Antibody loops against a charged helical site on a monooxygenase

A helical surface that mixes lysines with aspartates is an awkward thing to bind, because a charge that complements one residue can repel its neighbour. The site on this antibiotic biosynthesis monooxygenase from Rhodobacterales posed that problem, with its nonpolar surface coming mostly from methionine, alanine and the lysine stems. Nothing was measured at the bench: all structures and outcomes here were computed.

Target sequence: MYARITPYKMKPGSKDAAMKIMDKLKDQIMALPGQHSFLNVLDDKAGSGYVVSTTELSETSPETAEKIKGLWANFASYIEGQPQAHSFEVLADWKR

Starting antibody Fv: VH: EVKLVESGGGLVQPGGSLRLACATSGFTFSDYQMSWVRQPPGKALEWLGFIRSKVFGETTEYSASVKGRFTISRDNSQSSLYLQMNTLRAEDSATYYCARSELGRPENIAYWGQGTLVTVSA VL: DIVMTQSPSSLAVSAGEKVTMNCKSSQSLRRRYRVLNKLAWYQQKPGQSPKLLIYWADDRASGVPDRFTGSGSGTDFALTISSVQAEDLAVYYCKQSLSGFTFGGGTKLEIK

Predicted structure:
């Protein structure tokens, strides 16, 4: 199990619009190859957020990487800069 | 061209069973959530159930009116959807539609077959 | 179980008139921590299969004319046709997609 963690910066006042877009993309996100879980967290006061996706795949194919880039493009008006993903190995994933 | 063709409708006695089939073509069947919807003559649409795409585990959900009596299944190798109907009643008489959702938006039923008529009568 | 109630059951208008029809759900069609309303509108012309018009309460499906507008949130939704045309003669159904699917009873639109 691997994680792709993407820090992002939300423009002021963009939370509700970004949440609507995220809701519209849910099934496309969850249909990505190997996709297991998706968590998006935001400190709205600071505008700092993280997307955490977990996947069975140790690497992202060029085709999947292009799909992910296209999904992020839907947020271009609501986030600052171009978010960069970082890859991690999941050492523990405990749920109640 | 997306095609959905229902078959297996007909006249059946109360308490009887029927198996409906929906032959599909023009798309990659396993990628799509599929629904069964019925409409009695002159009456409202009634959703019966859906079966999820392969990527979402092909799990089913049913309306309360048919749960326990009807079973939805799919055969992705034959691009076919099925509805097994048991313990049929007069109120099950309707035109039965096979329907396909949009890719990426499974809640949006976007393509419908022409329907097959089921009549439950003594 | 979510109950969907449509009103009126039928109405008749002249071509070019504006019409509004309503759909009410027995519970909110917006999940906690979500913003989308899981409500769609379908059009069924006489002798035809249903056609998706509006989804997520206010998004038009591809190829649907601008005269069709969806609105509302939570439990109360409306479909508005800004200038009714002869080809709009149909029964209109709302559908919830929050928990399974449920169609409303329909609104029949007639053109005088």
């Amino acid at each position: 199990m691997y994680a792709r963690i993407t820090p992002y910066k939300m423009k002021p006042g963009s939370k509700d619009a970004a949440m609507k877009i995220m809701d519209k993309l849910k099934d496309q996100i969850m249909a990505l190859p190997g996709q297991h879980s998706f968590l998006n967290v935001l400190d709205d006061k600071a505008g700092s957020g993280y997307v955490v996706s977990t996947t069975e795949l140790s690497e992202t194919s060029p085709e999947t990487a292009e799909k992910i880039k296209g999904l992020w493009a839907n947020f271009a008006s609501y986030i600052e800069g171009q978010p960069q993903a970082h890859s991690f190995e999941v050492l523990a994933d405990w749920k109640r | 061209e997306v095609k959905l063709v229902e078959s297996g409708g007909g006249l059946v006695q109360p308490g009887g069973s029927l198996r409906l089939a929906c032959a599909t073509s023009g798309f990659t069947f396993s990628d799509y959530q599929m629904s069964w919807v019925r409409q009695p003559p002159g009456k409202a649409l009634e959703w019966l159930g859906f079966i999820r795409s392969k990527v979402f585990g092909e799990t089913t959900e049913y309306s309360a009116s048919v749960k326990g009596r009807f079973t939805i299944s799919r055969d992705n190798s034959q691009s076919s959807l099925y509805l097994q109907m048991n313990t049929l009643r007069a109120e099950d008489s309707a035109t039965y539609y096979c329907a396909r959702s949009e890719l990426g938006r499974p809640e949006n039923i976007a393509y419908w077959g022409q329907g097959t008529l089921v009549t439950v009568s003594a | 179980d979510i109950v969907m109630t449509q009103s009126p059951s039928s109405l008749a208008v002249s071509a070019g008139e504006k019409v509004t029809m309503n759909c009410k759900s027995s519970q909110s069609l917006r999940r906690r921590y979500r913003v989308l309303n899981k409500l769609a509108w379908y059009q069924q012309k006489p002798g035809q299969s249903p056609k998706l018009l509006i989804y997520w309460a206010d998004d038009r499906a591809s190829g649907v004319p601008d005269r069709f507008t969806g609105s509302g949130s939570g439990t109360d939704f409306a479909l508005t046709i800004s200038s009714v045309q002869a080809e709009d003669l149909a029964v209109y159904y709302c559908k919830q997609s929050l928990s399974g699917f449920t169609f409303g009873g329909g609104t029949k639109l007639e053109i005088k």

Numbering is sequential along each chain. At the start, light R34, V35 and L36 in CDR-L1 gathered around target D23. In CDR-L2, light W56 lay against target K24, while light D58 and D59 paired with target K20 and K24, respectively. Heavy P106 in CDR-H3 touched target D27, and heavy V55 and F56 in CDR-H2 together covered target M30 and A31. Each design was made from the running best and compared with it.

1. Heavy R105Q + light R34E + light V35T gave a predicted gain and became the running best. Light R34 had paired with target D23 but sat near the like charge of target K26, whereas E34 formed a salt bridge with that lysine. Light T35 kept the valine's packing against target M19 and K20 and its backbone hydrogen bond to D23, and added a side-chain hydrogen bond to D23. Heavy 105 made no steady contact either way. The better polar matching plausibly outweighed losing the light L36 backbone bond to target D23 and the light D58 bridge to target K20, though no substitution was tested alone.

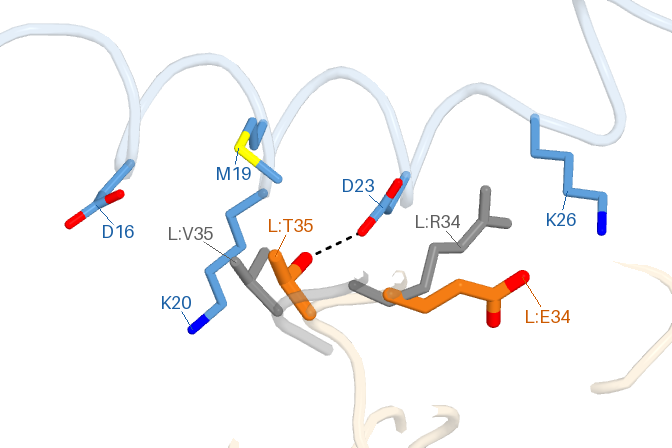
Light V35T and R34E beside target M19, K20, D23 and K26, with old side chains gray, new ones orange and target residues blue. In every panel, a dashed line is a polar contact in that particular model; the description keeps to bonds found in a majority of the models.

2. Light L36N was predicted to bind far more weakly. The leucine had rested against target K20, D23 and K24, and the variant could not be placed reliably. Lysine stems are hydrocarbon, so a polar amide probably suited this spot poorly despite the charges around it.

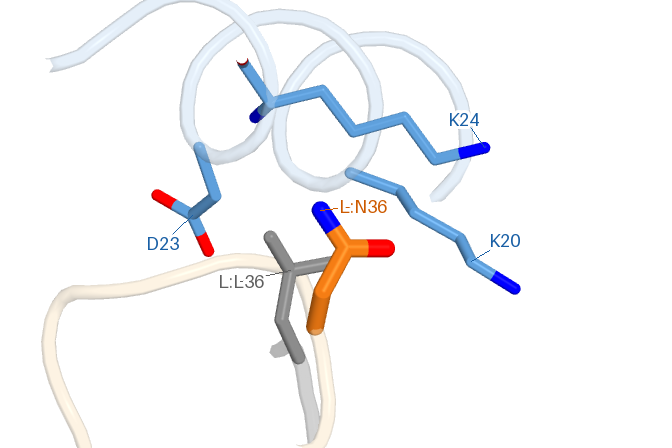
Light L36N overlaid on the earlier pose, with target K20, D23 and K24.

3. Heavy F56D sent computed binding sharply down. The ring had covered target M30 and A31, and no dependable pose emerged with aspartate. A likely reason is the cost of stripping water from a carboxylate against a nonpolar patch.

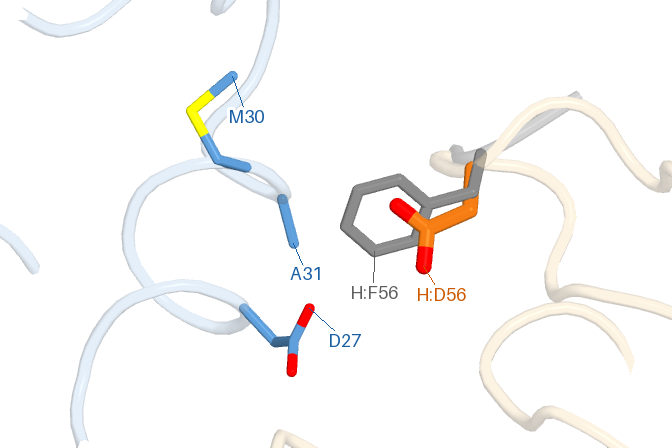
Heavy F56D superimposed on the earlier pose near target D27, M30 and A31.

4. Heavy F56Y + heavy I109M + light T35V produced a large predicted loss. The design added a hydroxyl to the ring beside target M30 and A31, removed the one bonded to target D23, and altered a CDR-H3 residue with no steady contact. Its pose was uncertain. Valine at light 35 had been accommodated in the starting complex, so that reversion may not be the whole explanation.

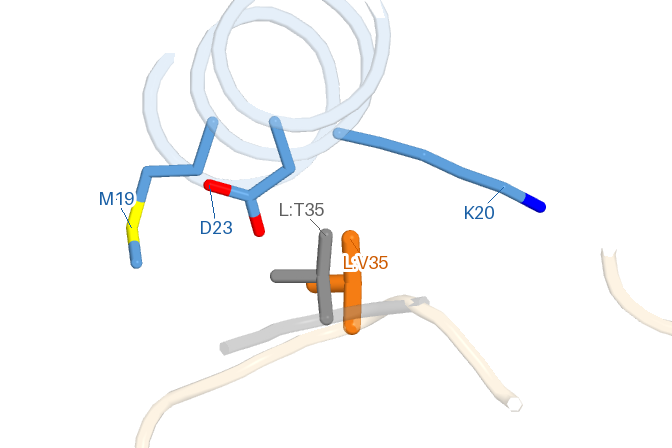
Light T35V laid onto the earlier pose beside target M19, K20 and D23.

5. With heavy G104L + light T35R + light L36Q, predicted affinity decreased steeply. Heavy G104 had only grazed target D27 and Q28, while the light residues had sat against the stretch around target D23. No trustworthy complex resulted. Glutamine may have repeated the polarity problem of design 2, but added bulk at the other positions could also have mattered.

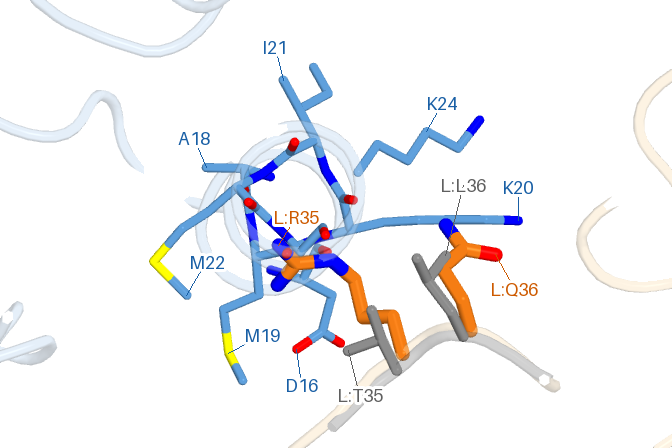
Light T35R and L36Q on the earlier pose, with target residues including M19, K20, D23 and K24.

6. Heavy V55F + light T35E + light D58W was predicted to bind much more weakly. Large rings replaced heavy V55, which had touched target A31, and light D58, which had brushed target K20. An acid also replaced the hydroxyl bonded to target D23. Crowding and repulsion were both plausible, but the pose was too uncertain to distinguish them.

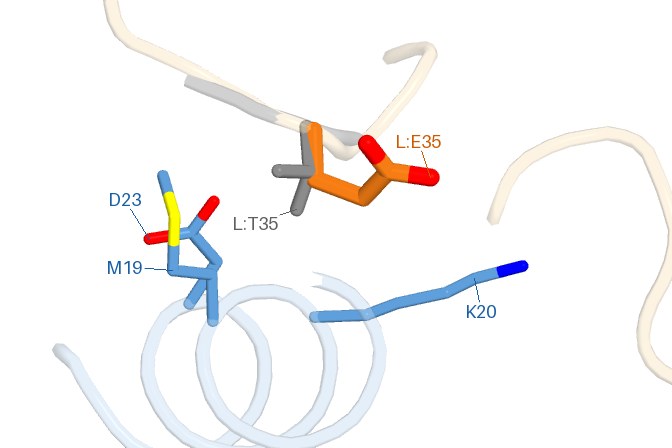
Light T35E overlaid on the earlier pose near target M19, K20 and D23.

7. Heavy G104Y + light T35H + light L36P brought a large predicted loss. The binding geometry was unresolved. Proline could have distorted the loop that met target K20, D23 and K24, histidine removed the threonine hydroxyl, and tyrosine may have been too large for the glycine's place beside target D27 and Q28.

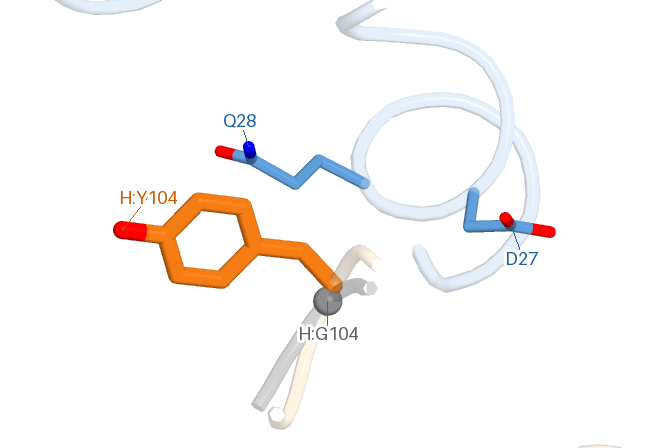
Heavy G104Y placed on the earlier pose beside target D27 and Q28.

8. For heavy P106H + light T35G + light D59Q, computed binding went far down. The replaced side chains had supplied packing against target D27, M19 and K20, a hydrogen bond to D23 and a salt bridge to K24. With so much changed and no credible pose, the loss could not be assigned to any one substitution.

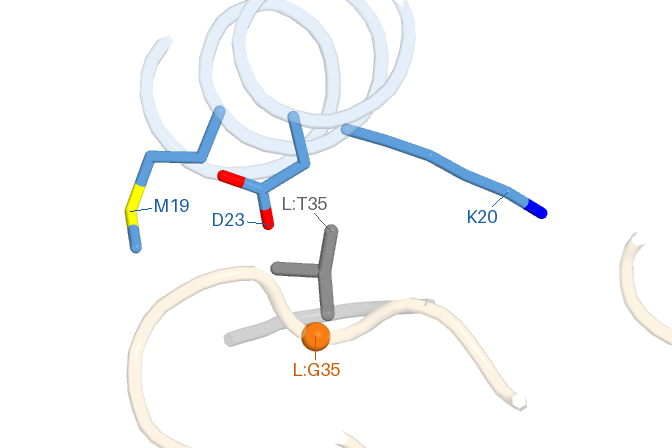
Light T35G superimposed on the earlier pose, with target M19, K20 and D23.

9. Heavy F56P + light T35W + light L36V left predicted affinity about the same and was not kept. Light W35 spread across target K15, M19, K20 and D23, retaining the backbone bond to D23. Light V36 lost target K24 but still touched K20 and D23 and gained a backbone bond to D23, while light D58 recovered its bridge to target K20. Meanwhile, heavy P56 made no steady contact, and heavy V55 and P106 came away from target A31 and D27. More light-chain contact apparently compensated for less heavy-chain contact.

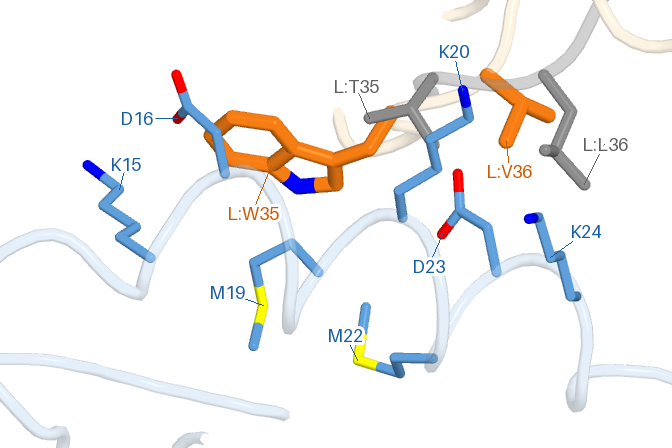
Light T35W and L36V with target residues including K15, M19, K20, D23 and K24.

10. Heavy P106N was predicted to bind more tightly and became the running best. Asparagine kept the proline's packing against target D27 and added a backbone hydrogen bond to it. Proline lacks a backbone NH and restricts loop shape, so freeing the main chain may have mattered as much as introducing the amide.

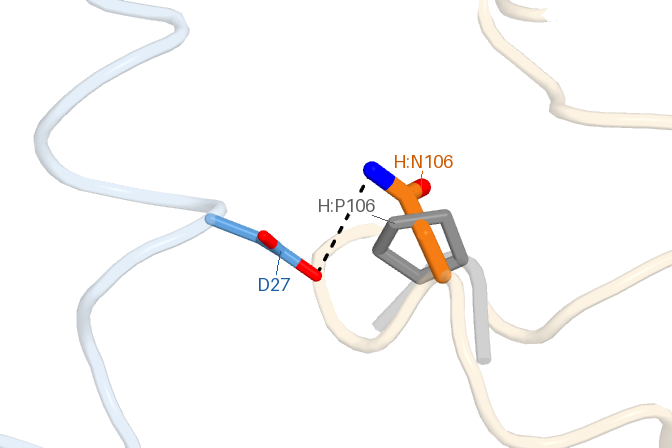
Heavy P106N beside target D27.

11. Heavy R52K + heavy V55A + heavy L103K increased predicted affinity, and all three were carried forward. Heavy A55 touched target A31 as valine had, and heavy 52 and 103 had no steady target contact before or after. The contacts did not explain this gain.

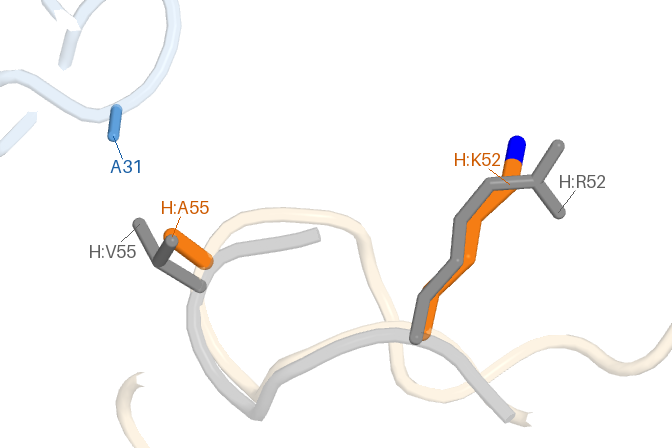
Heavy V55A and R52K, shown with target A31.

12. Heavy F56W + heavy Q105N + light L36W caused a large predicted loss. By now heavy F56 lay against target D27 as well as M30 and A31, heavy Q105 skimmed target D27, and light L36 still met target K20, D23 and K24. The variant had no reliable placement. Either tryptophan might have been too bulky, though neither was tested separately.

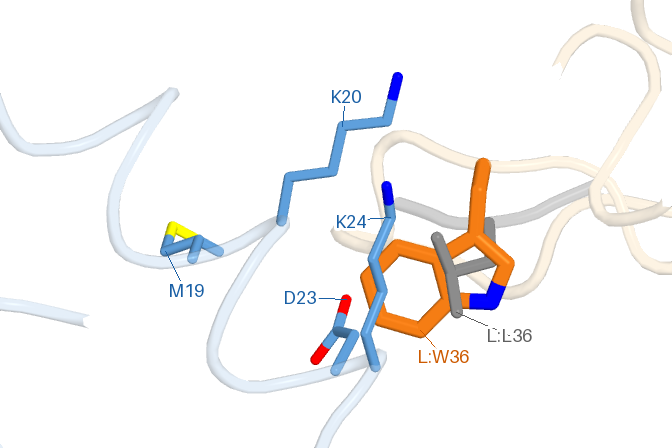
Light L36W laid onto the earlier pose among target M19, K20, D23 and K24.

13. Heavy E102P left computed binding essentially unchanged and was not adopted. Neither residue at this CDR-H3 position held a steady target contact. Heavy E107 came close to the like charge of target D27, with no evident net cost.

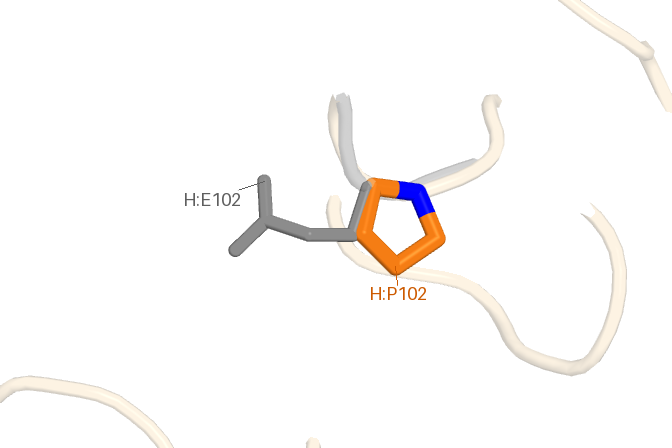
Heavy E102P, with no target residue near enough to draw.

14. With heavy A55V + heavy E102P + heavy N106L, predicted affinity decreased. Heavy V55 still touched target A31, and heavy L106 kept both the packing and the backbone bond to target D27, so that bond did not require asparagine. However, heavy F56 lost contact with target D27, and heavy E107 again approached that acid. Since E102P alone had been neutral, the other substitutions, or their combination with it, were the likelier cause.

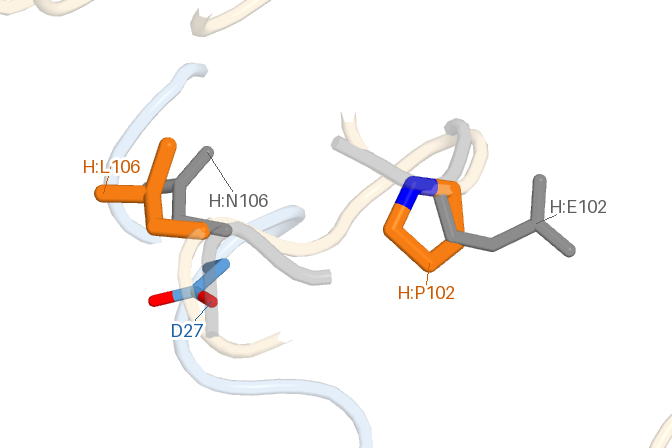
Heavy N106L and E102P, shown with target D27.

15. Light E34Y was predicted to bind more weakly. Tyrosine packed against target K26 and hydrogen-bonded to it, but the glutamate's salt bridge was gone. Together with design 1, this suggested that a complementary charge was worth more here than a neutral contact.

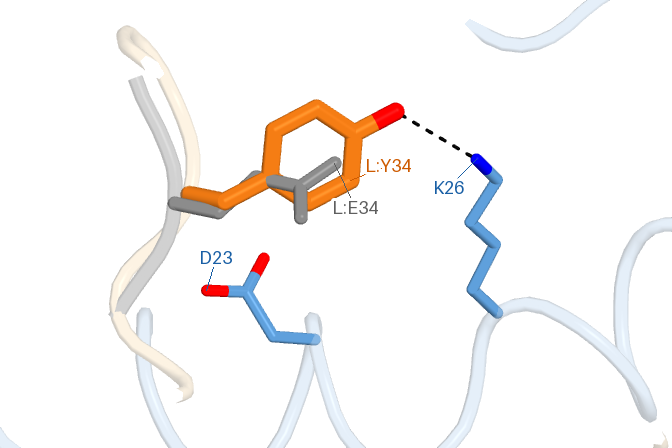
Light E34Y beside target D23 and K26.

16. Light Y33G made no appreciable difference to computed binding, and the running best stayed. Neither tyrosine nor glycine engaged the target steadily, so the ring appeared dispensable despite its interface neighbours in CDR-L1.

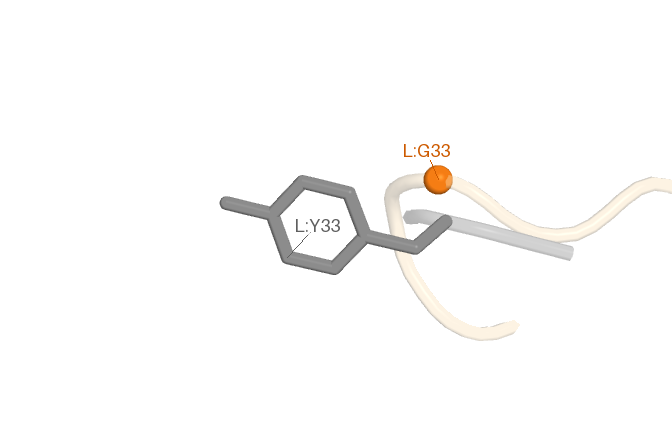
Light Y33G, with no target residue within drawing distance.

17. Light L36D + light D58E + light D59N gave a large predicted loss. The design charged the position nestled against target K20, D23 and K24, lengthened an acid that had hardly reached target K20, and neutralized the salt-bridge partner of target K24. No convincing pose was found. Lost nonpolar packing, repulsion from target D23 and the missing ion pair could each have contributed.

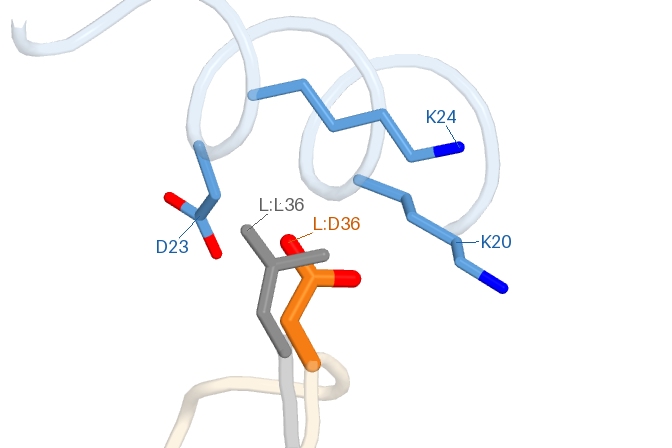
Light L36D overlaid on the earlier pose beside target K20, D23 and K24.

The overall best was design 11, carrying heavy R52K + V55A + L103K + R105Q + P106N and light R34E + V35T. It was predicted to bind far more tightly than the start, with a confidently modelled interface.

Final sequence: VH: EVKLVESGGGLVQPGGSLRLACATSGFTFSDYQMSWVRQPPGKALEWLGFIKSKAFGETTEYSASVKGRFTISRDNSQSSLYLQMNTLRAEDSATYYCARSEKGQNENIAYWGQGTLVTVSA VL: DIVMTQSPSSLAVSAGEKVTMNCKSSQSLRRRYETLNKLAWYQQKPGQSPKLLIYWADDRASGVPDRFTGSGSGTDFALTISSVQAEDLAVYYCKQSLSGFTFGGGTKLEIK

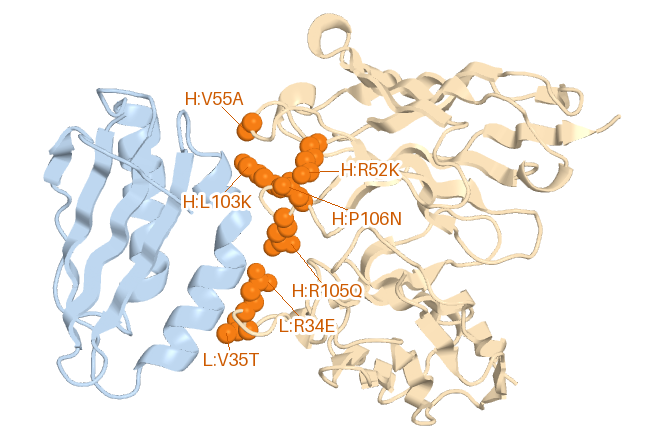
The whole final complex, with the target pale blue, the binder pale orange and side chains that differ from the start as orange spheres.

The predictions favored matching each target charge locally: an acid at light 34 for target K26, and threonine at light 35, bonding to target D23 through both backbone and side chain. Tryptophan at light 35 broke even in one combination. The best design also retained light D59 and W56 against target K24, though neither was probed alone. At heavy 106, the predictions preferred asparagine to proline, with a backbone able to bond to target D27.

Between those polar contacts, they favored nonpolar side chains: leucine at light 36 against target K20, D23 and K24, and phenylalanine at heavy 56 over target M30 and A31, with a small heavy 55 alongside. The clearest things to avoid were a polar amide at light 36, an acid at heavy 56, and trading the light 34 charge for a neutral ring. Changing several contact residues at once usually brought a large predicted loss, especially when light 36 was among them.